Scientist: Our target is a ribosomal protein eL8/eL30/eS12/Gadd45 domain-containing protein from Alicyclobacillaceae: MYQRVKKQQRRTVGTSSTLRAIERDRISEVYIARDVDRHVLNPVIAICKEKGVKINWVDCQGALGAACGMKLATSTVGFLRDDV

The starting binder is an antibody Fv: VH: EVQLVESGGGLVQPGGSLRLSCAASGFTIYTYWMHWVRQAPGKGLEWVASILAKYGFQSYADSVKGRFTISADTSKNTAYLQMNSLRAEDTAVYYCARGEGSSLSKRGDGTGMDYWGQGTLVTVSS VL: DIQMTQSPSSLSASVGDRVTITCRASQSVDDDLAWYQQKPGKAPKLLIYSATKLQSGVPSRFSGSRSGTDFTLTISSLQPEDFATYYCQQDYGDYTFGQGTKVEIK

The two are predicted to dock like this:
């Protein structure tokens, strides 16, 4: 559901920043687009599995980017935890 | 004791290739971010590339994307920077640095680049 | 792309002076900012990480602070060994360095 992404202002956008925030225990859940090459997603999936971070799958990276108010597509969005 | 030793620098012609090595000791690179940072003569520091071998994640500065490849051989505890299609503006001292450690428990210790090698000079000149 | 803008580009100071160097991020980077010292011909040395945390073995005269996207490195009483170039670096998105601040003898 892209509406939850639109409402969440405390977030990371992009694979690199999201991965680092997950490593630093700042992320409660992630949104990952299905229409992205698996090799791009595998590192984020692996760290989410290891850290117990919930993955929410969405259909399209273009729509995910638009939900964040961006002109460009994004494959990955992380929701920052309230206590960080 | 944590040590990083770069090697593989030298003189190369434009369009050429070179591979840098960063031999690490005193820790395993598998669970640490490893970085390459360069400094052109008389200029500031420029981040080049990073790898976290545990998750197979690499990232690159826009200036080197498509030309440079960072990799790691955890059995040799060594990181590499393969540099292709070299240009004059790639001339620099290349440093290897250790970054943040990966942890499953709590946020780890320091997040900065806490150990650096002494650098290896790459000169791209006709 | 996150840009880090340091100011000033250089400054002259005397031993004992209080020195401040500012770094501004082009967007929020949380506390994900580090400060490095570099002397000529040497590798950089980490001083401050996570905006305000002092690296082990670094003298307590060094401190870091944050106000929004503005970060400050302070040297409370400049020593002869502190004449060097200082860099900020964000590690929120990728690893962008500021352009550096050279601290010279007055």
């Amino acid at each position: 559901m892209y509406q939850r992404v639109k409402k969440q202002q405390r977030r990371t956008v992009g694979t690199s920043s999201t991965l680092r925030a997950i490593e630093r225990d700042r992320i409660s859940e992630v949104y990952i687009a299905r229409d992205v090459d698996r090799h791009v997603l595998n590192p984020v999936i692996a760290i989410c599995k290891e850290k117990g971070v919930k993955i929410n799958w969405v259909d399209c990276q273009g729509a995910l980017g638009a939900a964040c108010g961006m002109k460009l597509a994004t494959s990955t969005v992380g929701f920052l935890r309230d206590d960080v | 004791e944590v040590q990083l030793v770069e090697s593989g620098g030298g003189l190369v012609q434009p369009g050429g290739s070179l591979r840098l090595s960063c031999a690490a000791s005193g820790f395993t690179i598998y669970t640490y971010w490893m970085h390459w940072v360069r400094q052109a003569p008389g200029k500031g520091l420029e981040w080049v590339a990073s790898i976290l071998a545990k998750y197979g994640f690499q990232s690159y500065a826009d200036s080197v994307k498509g030309r440079f490849t960072i990799s790691a051989d955890t059995s040799k505890n060594t990181a590499y920077l393969q540099m292709n299609s070299l240009r004059a503006e790639d001339t620099a001292v290349y440093y290897c640095a250790r970054g943040e450690g990966s942890s499953l428990s709590k946020r780890g210790d320091g997040t900065g680049m806490d150990y650096w090698g002494q650098g290896t000079l790459v000169t791209v000149s006709s | 792309d996150i840009q880090m803008t340091q100011s000033p580009s250089s400054l002259s100071a005397s031993v004992g002076d209080r020195v401040t160097i500012t770094c501004r991020a082009s967007q929020s980077v949380d506390d994900d900012l580090a400060w490095y010292q570099q002397k000529p011909g040497k590798a950089p040395k980490l001083l401050i990480y996570s905006a305000t945390k002092l690296q082990s073995g670094v003298p307590s005269r060094f401190s870091g602070s944050r106000s929004g996207t503005d970060f400050t490195l302070t040297i409370s009483s400049l020593q002869p060994e502190d004449f060097a170039t200082y860099y900020c670096q964000q590690d929120y998105g990728d690893y962008t360095f500021g352009q550096g601040t050279k601290v010279e003898i007055k």

Where do they meet?

Colleague: Mostly along the target's helices. Its Arg20, Arg24 and Arg26 face a largely acidic patch of the binder, while its Leu19, Pro43 and Ile47 meet heavy-chain aromatics. I mark binder residues HC or LC for heavy or light chain, numbered sequentially along each; unmarked residues are the target's. Every structure and binding effect here is computed, not measured.

Scientist: I'd welcome your opinion on whether LC p.Gly93Asn pushes affinity up or down.

Colleague: Up, by prediction, so it is carried forward. This CDR-L3 position trades a backbone hydrogen bond to Arg20 for packing against Ser17, and neighbouring LC Asp94 gains a salt bridge to Arg20. The added side chain may help settle the loop.

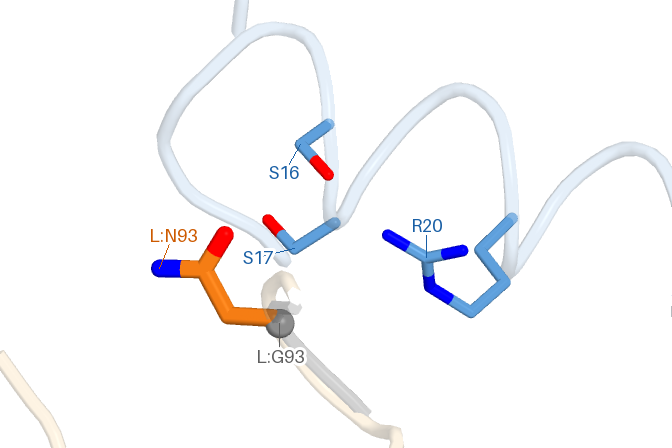
LC p.Gly93Asn, with the old residue gray, the new one orange, and target Ser16, Ser17 and Arg20 blue. These views use one predicted model apiece and draw its polar contacts as dashes; the discussion ignores those that don't recur across predictions.

Scientist: Is combining LC p.Asp32Tyr, LC p.Asp91Met, LC p.Tyr92Phe and LC p.Asp94Thr harmful or helpful?

Colleague: Very harmful in the prediction, which finds no reliable binding arrangement. The replaced aspartates form salt bridges with Arg20, Arg24 and Arg26, so losing their charge is a likely cause.

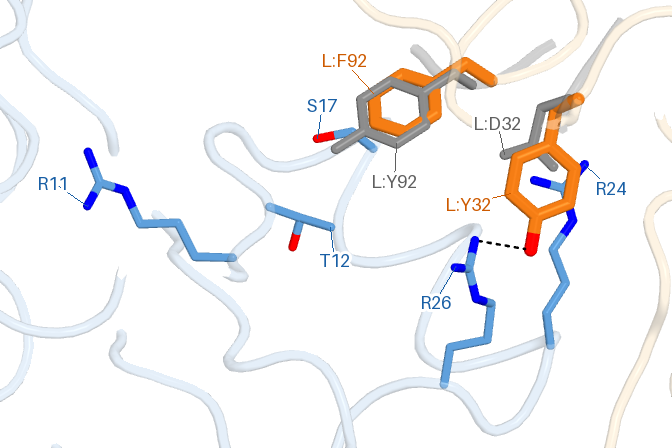
LC p.Asp32Tyr and LC p.Tyr92Phe, with target Ser17, Arg24 and Arg26.

Scientist: Would a variant with HC p.Gly56Arg, HC p.Arg107Tyr, LC p.Asp32Asn and LC p.Asp91Gly outcompete the best design so far?

Colleague: No, it is predicted to lose badly and cannot be placed with confidence. It removes light-chain charges paired with Arg24 and Arg26, plus the bridge from HC Arg107 to Asp25. HC Gly56 only grazes Pro43, but its replacement could contribute too.

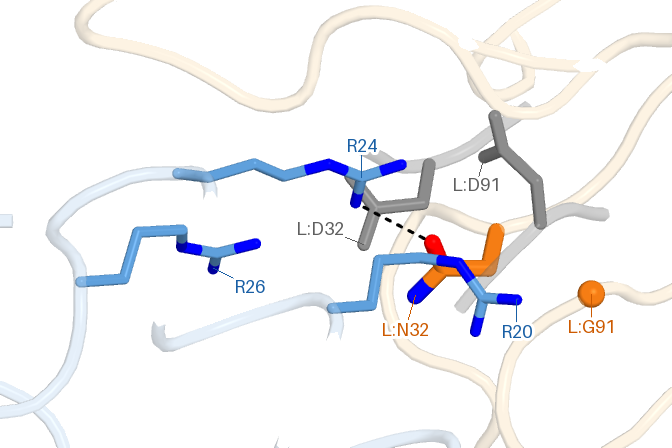
LC p.Asp32Asn and LC p.Asp91Gly, with target Arg20, Arg24 and Arg26.

Scientist: Does HC p.Trp33His strengthen the binder's hold?

Colleague: No, predicted binding stays roughly where it was, and tryptophan remains. In CDR-H1, histidine keeps the hydrogen bond to Glu23 and packs there instead of against Leu19 and Arg20. That bond may matter more than ring size.

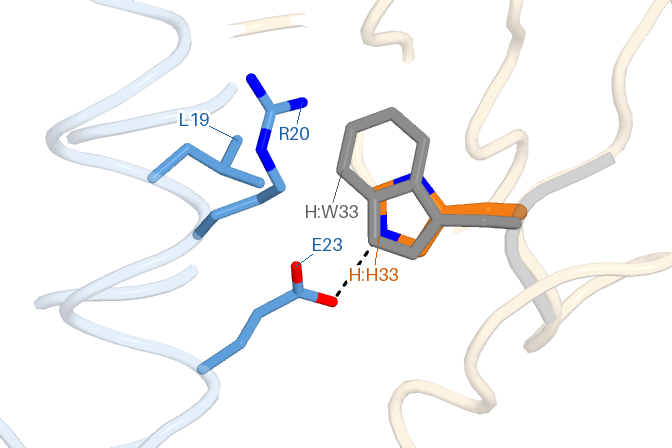
HC p.Trp33His, with target Leu19, Arg20 and Glu23.

Scientist: Do HC p.Glu100Arg and LC p.Asn93Gly together push affinity up or down?

Colleague: Far down, by prediction, leaving no trustworthy structure. The mutations remove a CDR-H3 salt bridge to Arg24 and the side chain resting on Ser17. This trial cannot separate their effects.

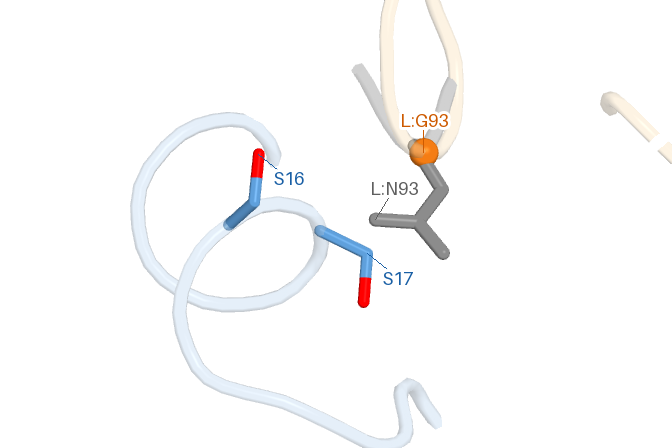
LC p.Asn93Gly laid onto the earlier design's pose, with target Ser16 and Ser17.

Scientist: Are HC p.Arg107Leu, HC p.Met113Ile, LC p.Tyr92Phe and LC p.Asp94His together harmful or helpful?

Colleague: Harmful, as modelled. HC Leu107 loses the salt bridge to Asp25, and LC His94 loses the bonds to Ser16 and Arg20. A backbone hydrogen bond from LC Phe92 to Arg20 apparently cannot compensate. HC position 113 has no stable contact either way.

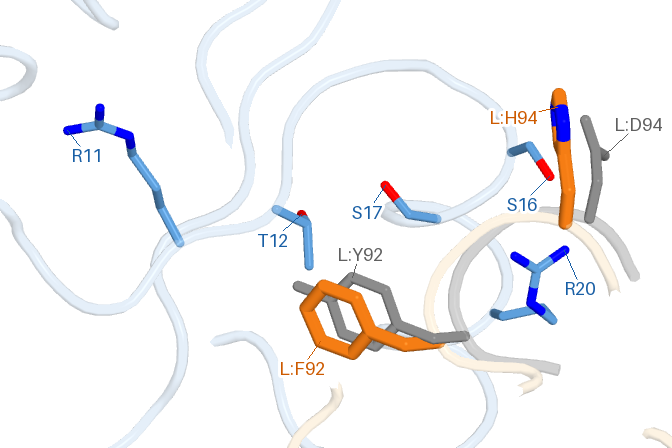
LC p.Tyr92Phe and LC p.Asp94His, with target Ser16, Ser17 and Arg20.

Scientist: Would HC p.Leu104Asn with HC p.Gly110Asn outcompete the best design so far?

Colleague: Yes, it is expected to, and both are kept. The contacts don't explain why: the leucine's packing against Glu50 and Lys51 disappears, and neither CDR-H3 asparagine touches the target consistently.

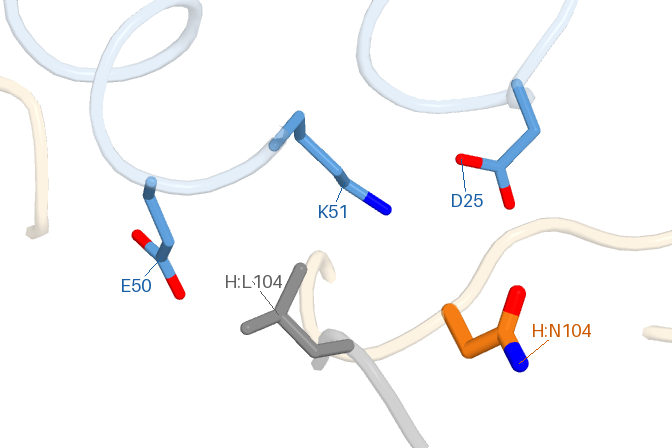
HC p.Leu104Asn, with target Asp25, Glu50 and Lys51.

Scientist: Does HC p.Asn104Leu with LC p.Tyr92Thr strengthen the hold?

Colleague: No, computed binding is about the same, so neither is adopted. The restored leucine finds no lasting contact, and threonine, like tyrosine, only skims the target around Ser17 and Arg20.

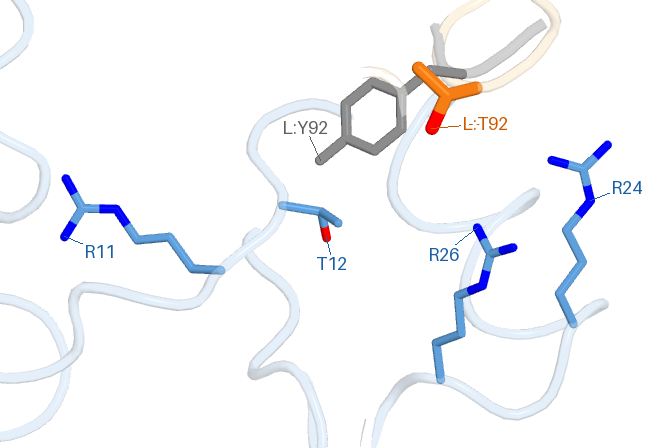
LC p.Tyr92Thr, with target Arg11, Thr12, Arg24 and Arg26.

Scientist: Which way do HC p.Trp33His, HC p.Tyr55Arg, HC p.Gly101His and HC p.Ser103Thr together push affinity?

Colleague: Sharply down, in the prediction. In CDR-H2, HC Arg55 turns a hydrogen bond with Glu50 into a salt bridge but loses Ala46. HC His33 stops packing against Leu19 and Arg20, and LC Tyr95 loses its bond to Arg20. HC His101 finds no partner. New backbone bonds, from HC Thr103 to Lys51 and from CDR-L3 to Arg20, seem a poor exchange for aromatic packing.

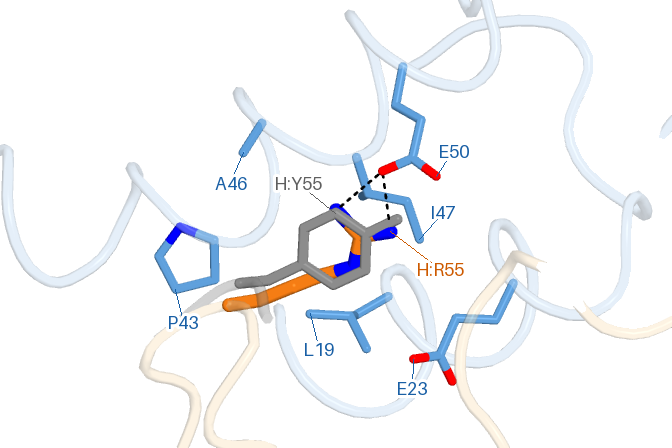
HC p.Tyr55Arg, with target Pro43, Ala46, Ile47 and Glu50.

Scientist: Is HC p.Ser59Thr with HC p.Asn104Leu harmful or helpful?

Colleague: Harmful, by computation. Threonine, like serine, only brushes Ser16, and leucine just reaches Glu50 and Lys51. LC Asp94 loses its salt bridge to Arg20, though that need not be the cause.

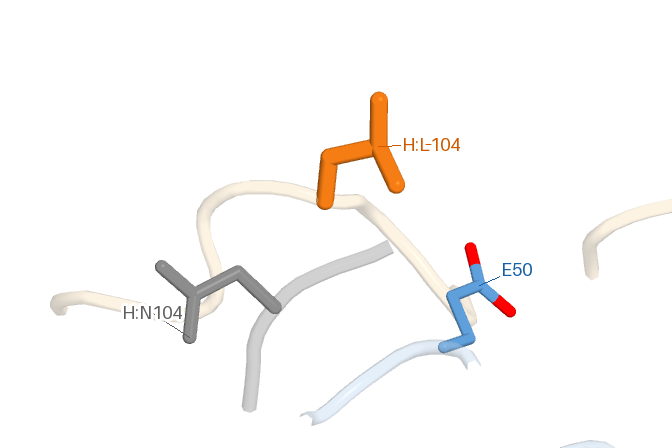
HC p.Asn104Leu, with the old binder laid onto the new pose and target Glu50.

Scientist: Would a variant with HC p.Tyr55Val, HC p.Ser105Met, LC p.Asp32Glu and LC p.Asn93Leu outcompete the best design so far?

Colleague: No, it is predicted to lose heavily, with no dependable placement. Valine cannot reproduce tyrosine's hydrogen bond to Glu50 and probably covers less of Pro43, Ala46 and Ile47. The other mutations alter side chains beside Glu23, Arg24, Arg26 and Ser17, so the cause is unresolved.

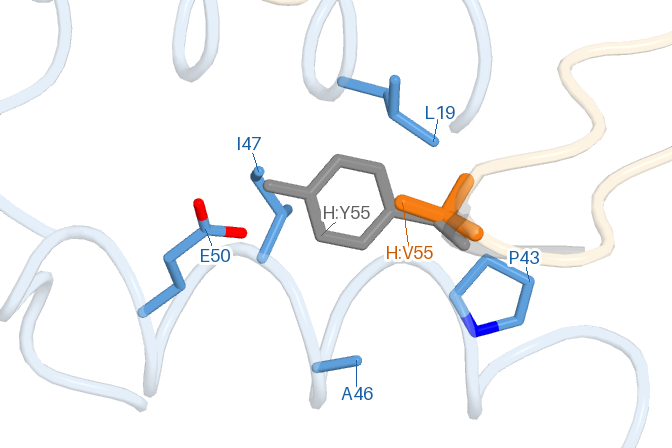
HC p.Tyr55Val, with target Pro43, Ala46, Ile47 and Glu50.

Scientist: Does HC p.Ser59Thr alone strengthen the hold?

Colleague: No, modelled binding hardly moves, and serine stays. Contact with Ser16 remains marginal. The bridge from LC Asp94 to Arg20 again disappears, which suggests it is dispensable here.

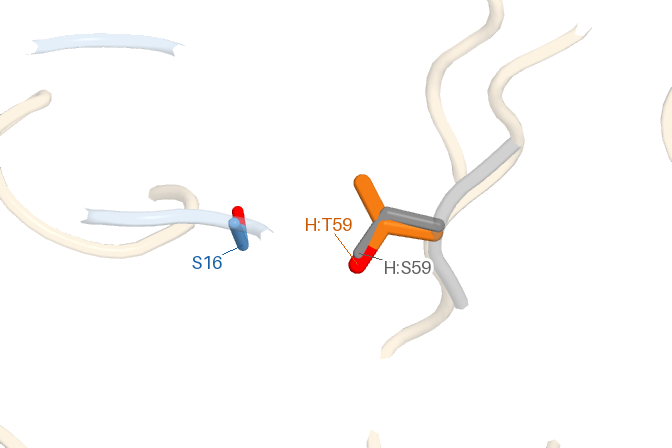
HC p.Ser59Thr, with target Ser16.

Scientist: I'd welcome your view on whether LC p.Asp32Thr with LC p.Asp91Thr moves affinity up or down.

Colleague: Steeply down, by prediction, and the binder's position becomes uncertain. Both aspartates pair with Arg24, and LC Asp32 also with Arg26. Neutral threonines cannot form salt bridges, so this patch appears to need negative charge.

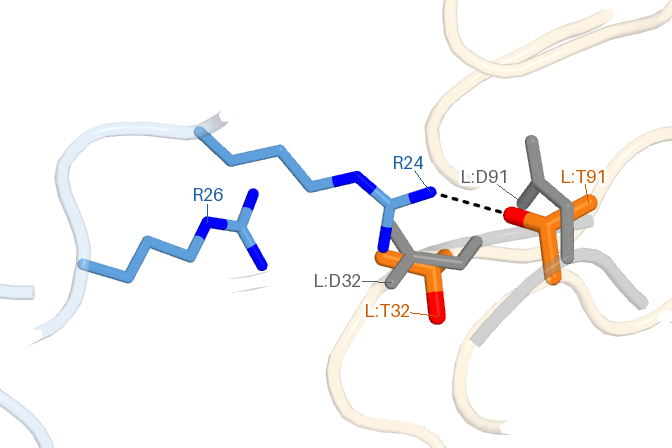
LC p.Asp91Thr and LC p.Asp32Thr, with target Arg24 and Arg26.

Scientist: Is HC p.Glu100Asp harmful or helpful to the complex?

Colleague: Harmful, as computed. The shorter acid escapes the like charge of Glu23 and bridges Arg20 as well as Arg24, but no longer packs against Arg24. LC Asp91 loses its bonds to Arg24, and LC Asp94 its bridge to Arg20. That disruption may outweigh new hydrogen bonds from HC Asn110 and LC Asp91.

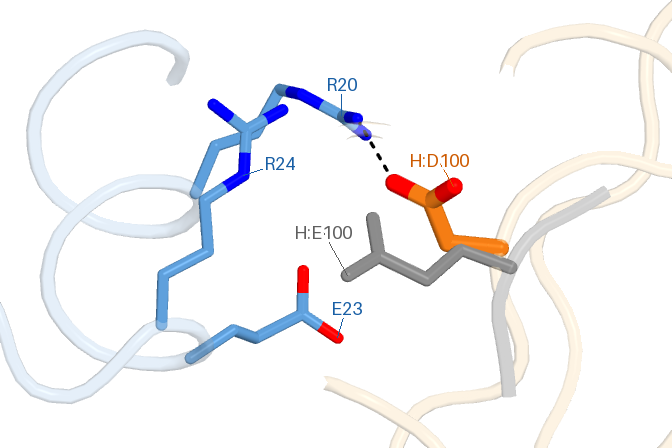
HC p.Glu100Asp, with target Arg20, Glu23 and Arg24.

Scientist: Would LC p.Tyr92Thr alone outcompete the best design so far?

Colleague: Plausibly not; they look evenly matched in the prediction, so tyrosine stays. Glancing contacts shift from Arg11 and Thr12 toward Arg24 and Arg26, and the ring seems to contribute little.

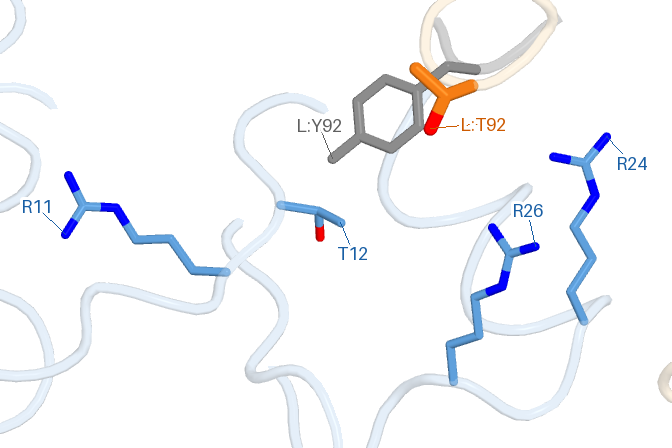
LC p.Tyr92Thr, with target Arg11, Thr12, Arg24 and Arg26.

Scientist: Does combining HC p.Ser59Thr, HC p.Glu100Arg, HC p.Asn104Leu and LC p.Tyr92Thr strengthen the hold?

Colleague: Yes, predicted binding strengthens greatly, and all four are carried forward. HC Thr59 now hydrogen-bonds to Ser16. HC Arg100 has no stable contact, giving up the bridge to Arg24 but removing an acid beside Glu23. HC Leu104 and LC Thr92 touch only lightly.

Elsewhere, HC Ser103 packs against Glu23 in place of HC Trp33, HC Asn110 bonds to Arg24, and LC Asp30 rests against Arg26, while LC Asp94 and LC Tyr95 lose bonds to Arg20. Relief of repulsion may allow this rearrangement. Yet the same arginine fares badly alongside LC p.Asn93Gly, so credit belongs to the combination.

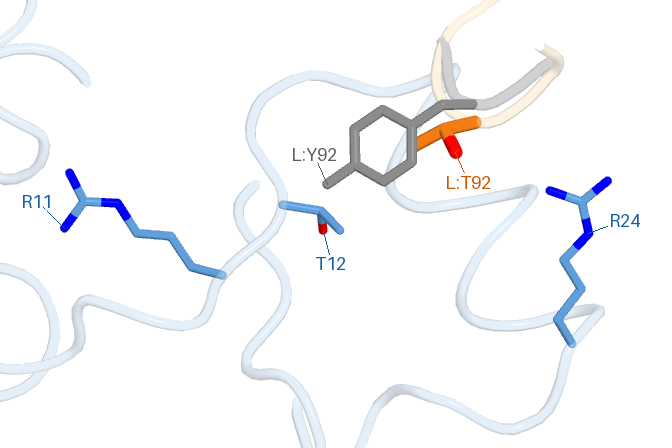
LC p.Tyr92Thr, with target Arg11, Thr12 and Arg24.

Scientist: Do HC p.Phe57Leu and LC p.Asp32Glu together push affinity up or down?

Colleague: Far down, as modelled, with no convincing complex. The CDR-H2 phenylalanine lies across Thr15, Ser16, Leu19 and Pro43, and the CDR-L1 aspartate pairs with Arg24 and Arg26. The replacements preserve hydrophobicity and charge respectively, so shape or reach probably matters at one or both sites.

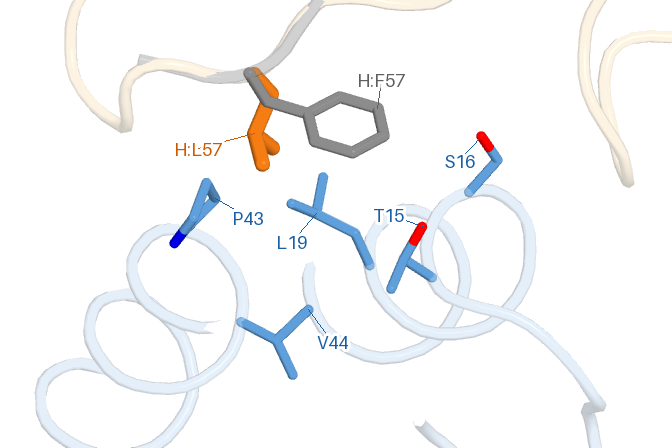
HC p.Phe57Leu laid onto the earlier design's pose, with target Thr15, Ser16, Leu19 and Pro43.

Scientist: Is LC p.Asp91Leu with LC p.Thr92Asn harmful or helpful?

Colleague: Harmful, by prediction. Leucine keeps the backbone hydrogen bond to Arg24 but loses the salt bridges to Arg20 and Arg24, the likeliest cost. LC Asn92 stays peripheral, and new packing of HC Arg107 against Asp25 apparently falls short of compensating.

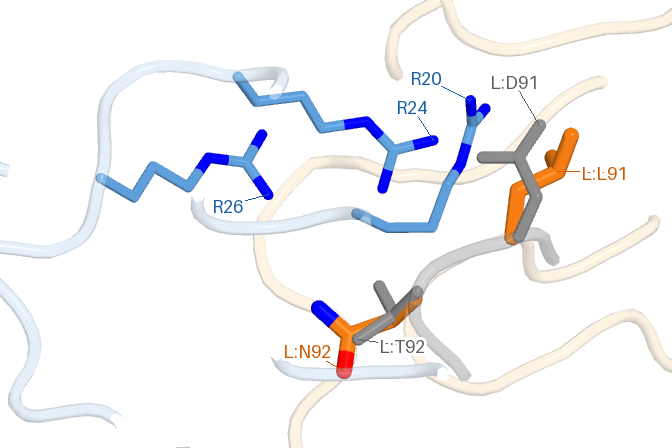
LC p.Asp91Leu and LC p.Thr92Asn, with target Arg20, Arg24 and Arg26.

Scientist: Which design is best overall?

Colleague: The one carrying HC p.Ser59Thr, HC p.Glu100Arg, HC p.Gly110Asn, LC p.Tyr92Thr and LC p.Gly93Asn, with HC Leu104 restored. Its interface is confidently modelled, and it is predicted to bind far better than the start: VH: EVQLVESGGGLVQPGGSLRLSCAASGFTIYTYWMHWVRQAPGKGLEWVASILAKYGFQTYADSVKGRFTISADTSKNTAYLQMNSLRAEDTAVYYCARGRGSSLSKRGDNTGMDYWGQGTLVTVSS VL: DIQMTQSPSSLSASVGDRVTITCRASQSVDDDLAWYQQKPGKAPKLLIYSATKLQSGVPSRFSGSRSGTDFTLTISSLQPEDFATYYCQQDTNDYTFGQGTKVEIK

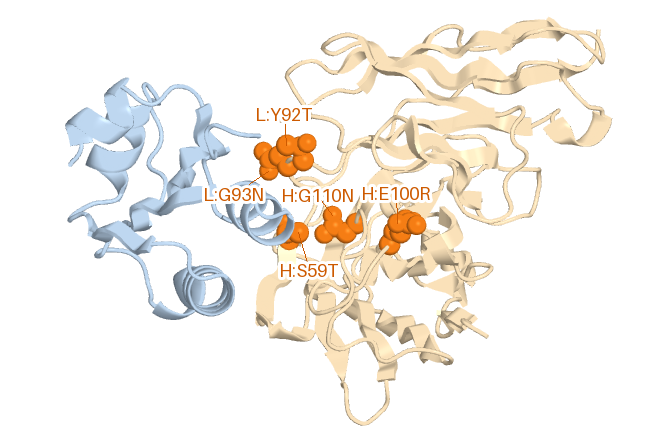
The final complex, with the target pale blue, the binder pale orange, and side chains differing from the start as orange spheres.

Scientist: So what does this target want from a binder?

Colleague: The predictions favor short acids, LC Asp32 and LC Asp91 supported by LC Asp30, against Arg20, Arg24 and Arg26. They favor aromatics, HC Trp33, HC Tyr55 and HC Phe57, over Leu19, Pro43, Ala46 and Ile47, although HC His33 alone is tolerated. HC Lys54 and HC Tyr55 give Glu50 a positive charge and a hydroxyl. Small polar side chains complete the interface: HC Thr59 and LC Asp94 at Ser16, LC Asn93 at Ser17, and HC Asn110 at Arg24.

They disfavor neutralizing the central light-chain acids, shortening HC Glu100 to aspartate, and combinations that replace the CDR-H2 aromatics or LC Asp32, even conservatively. Mutations are best judged together, since those that look neutral alone can belong to a much better predicted design.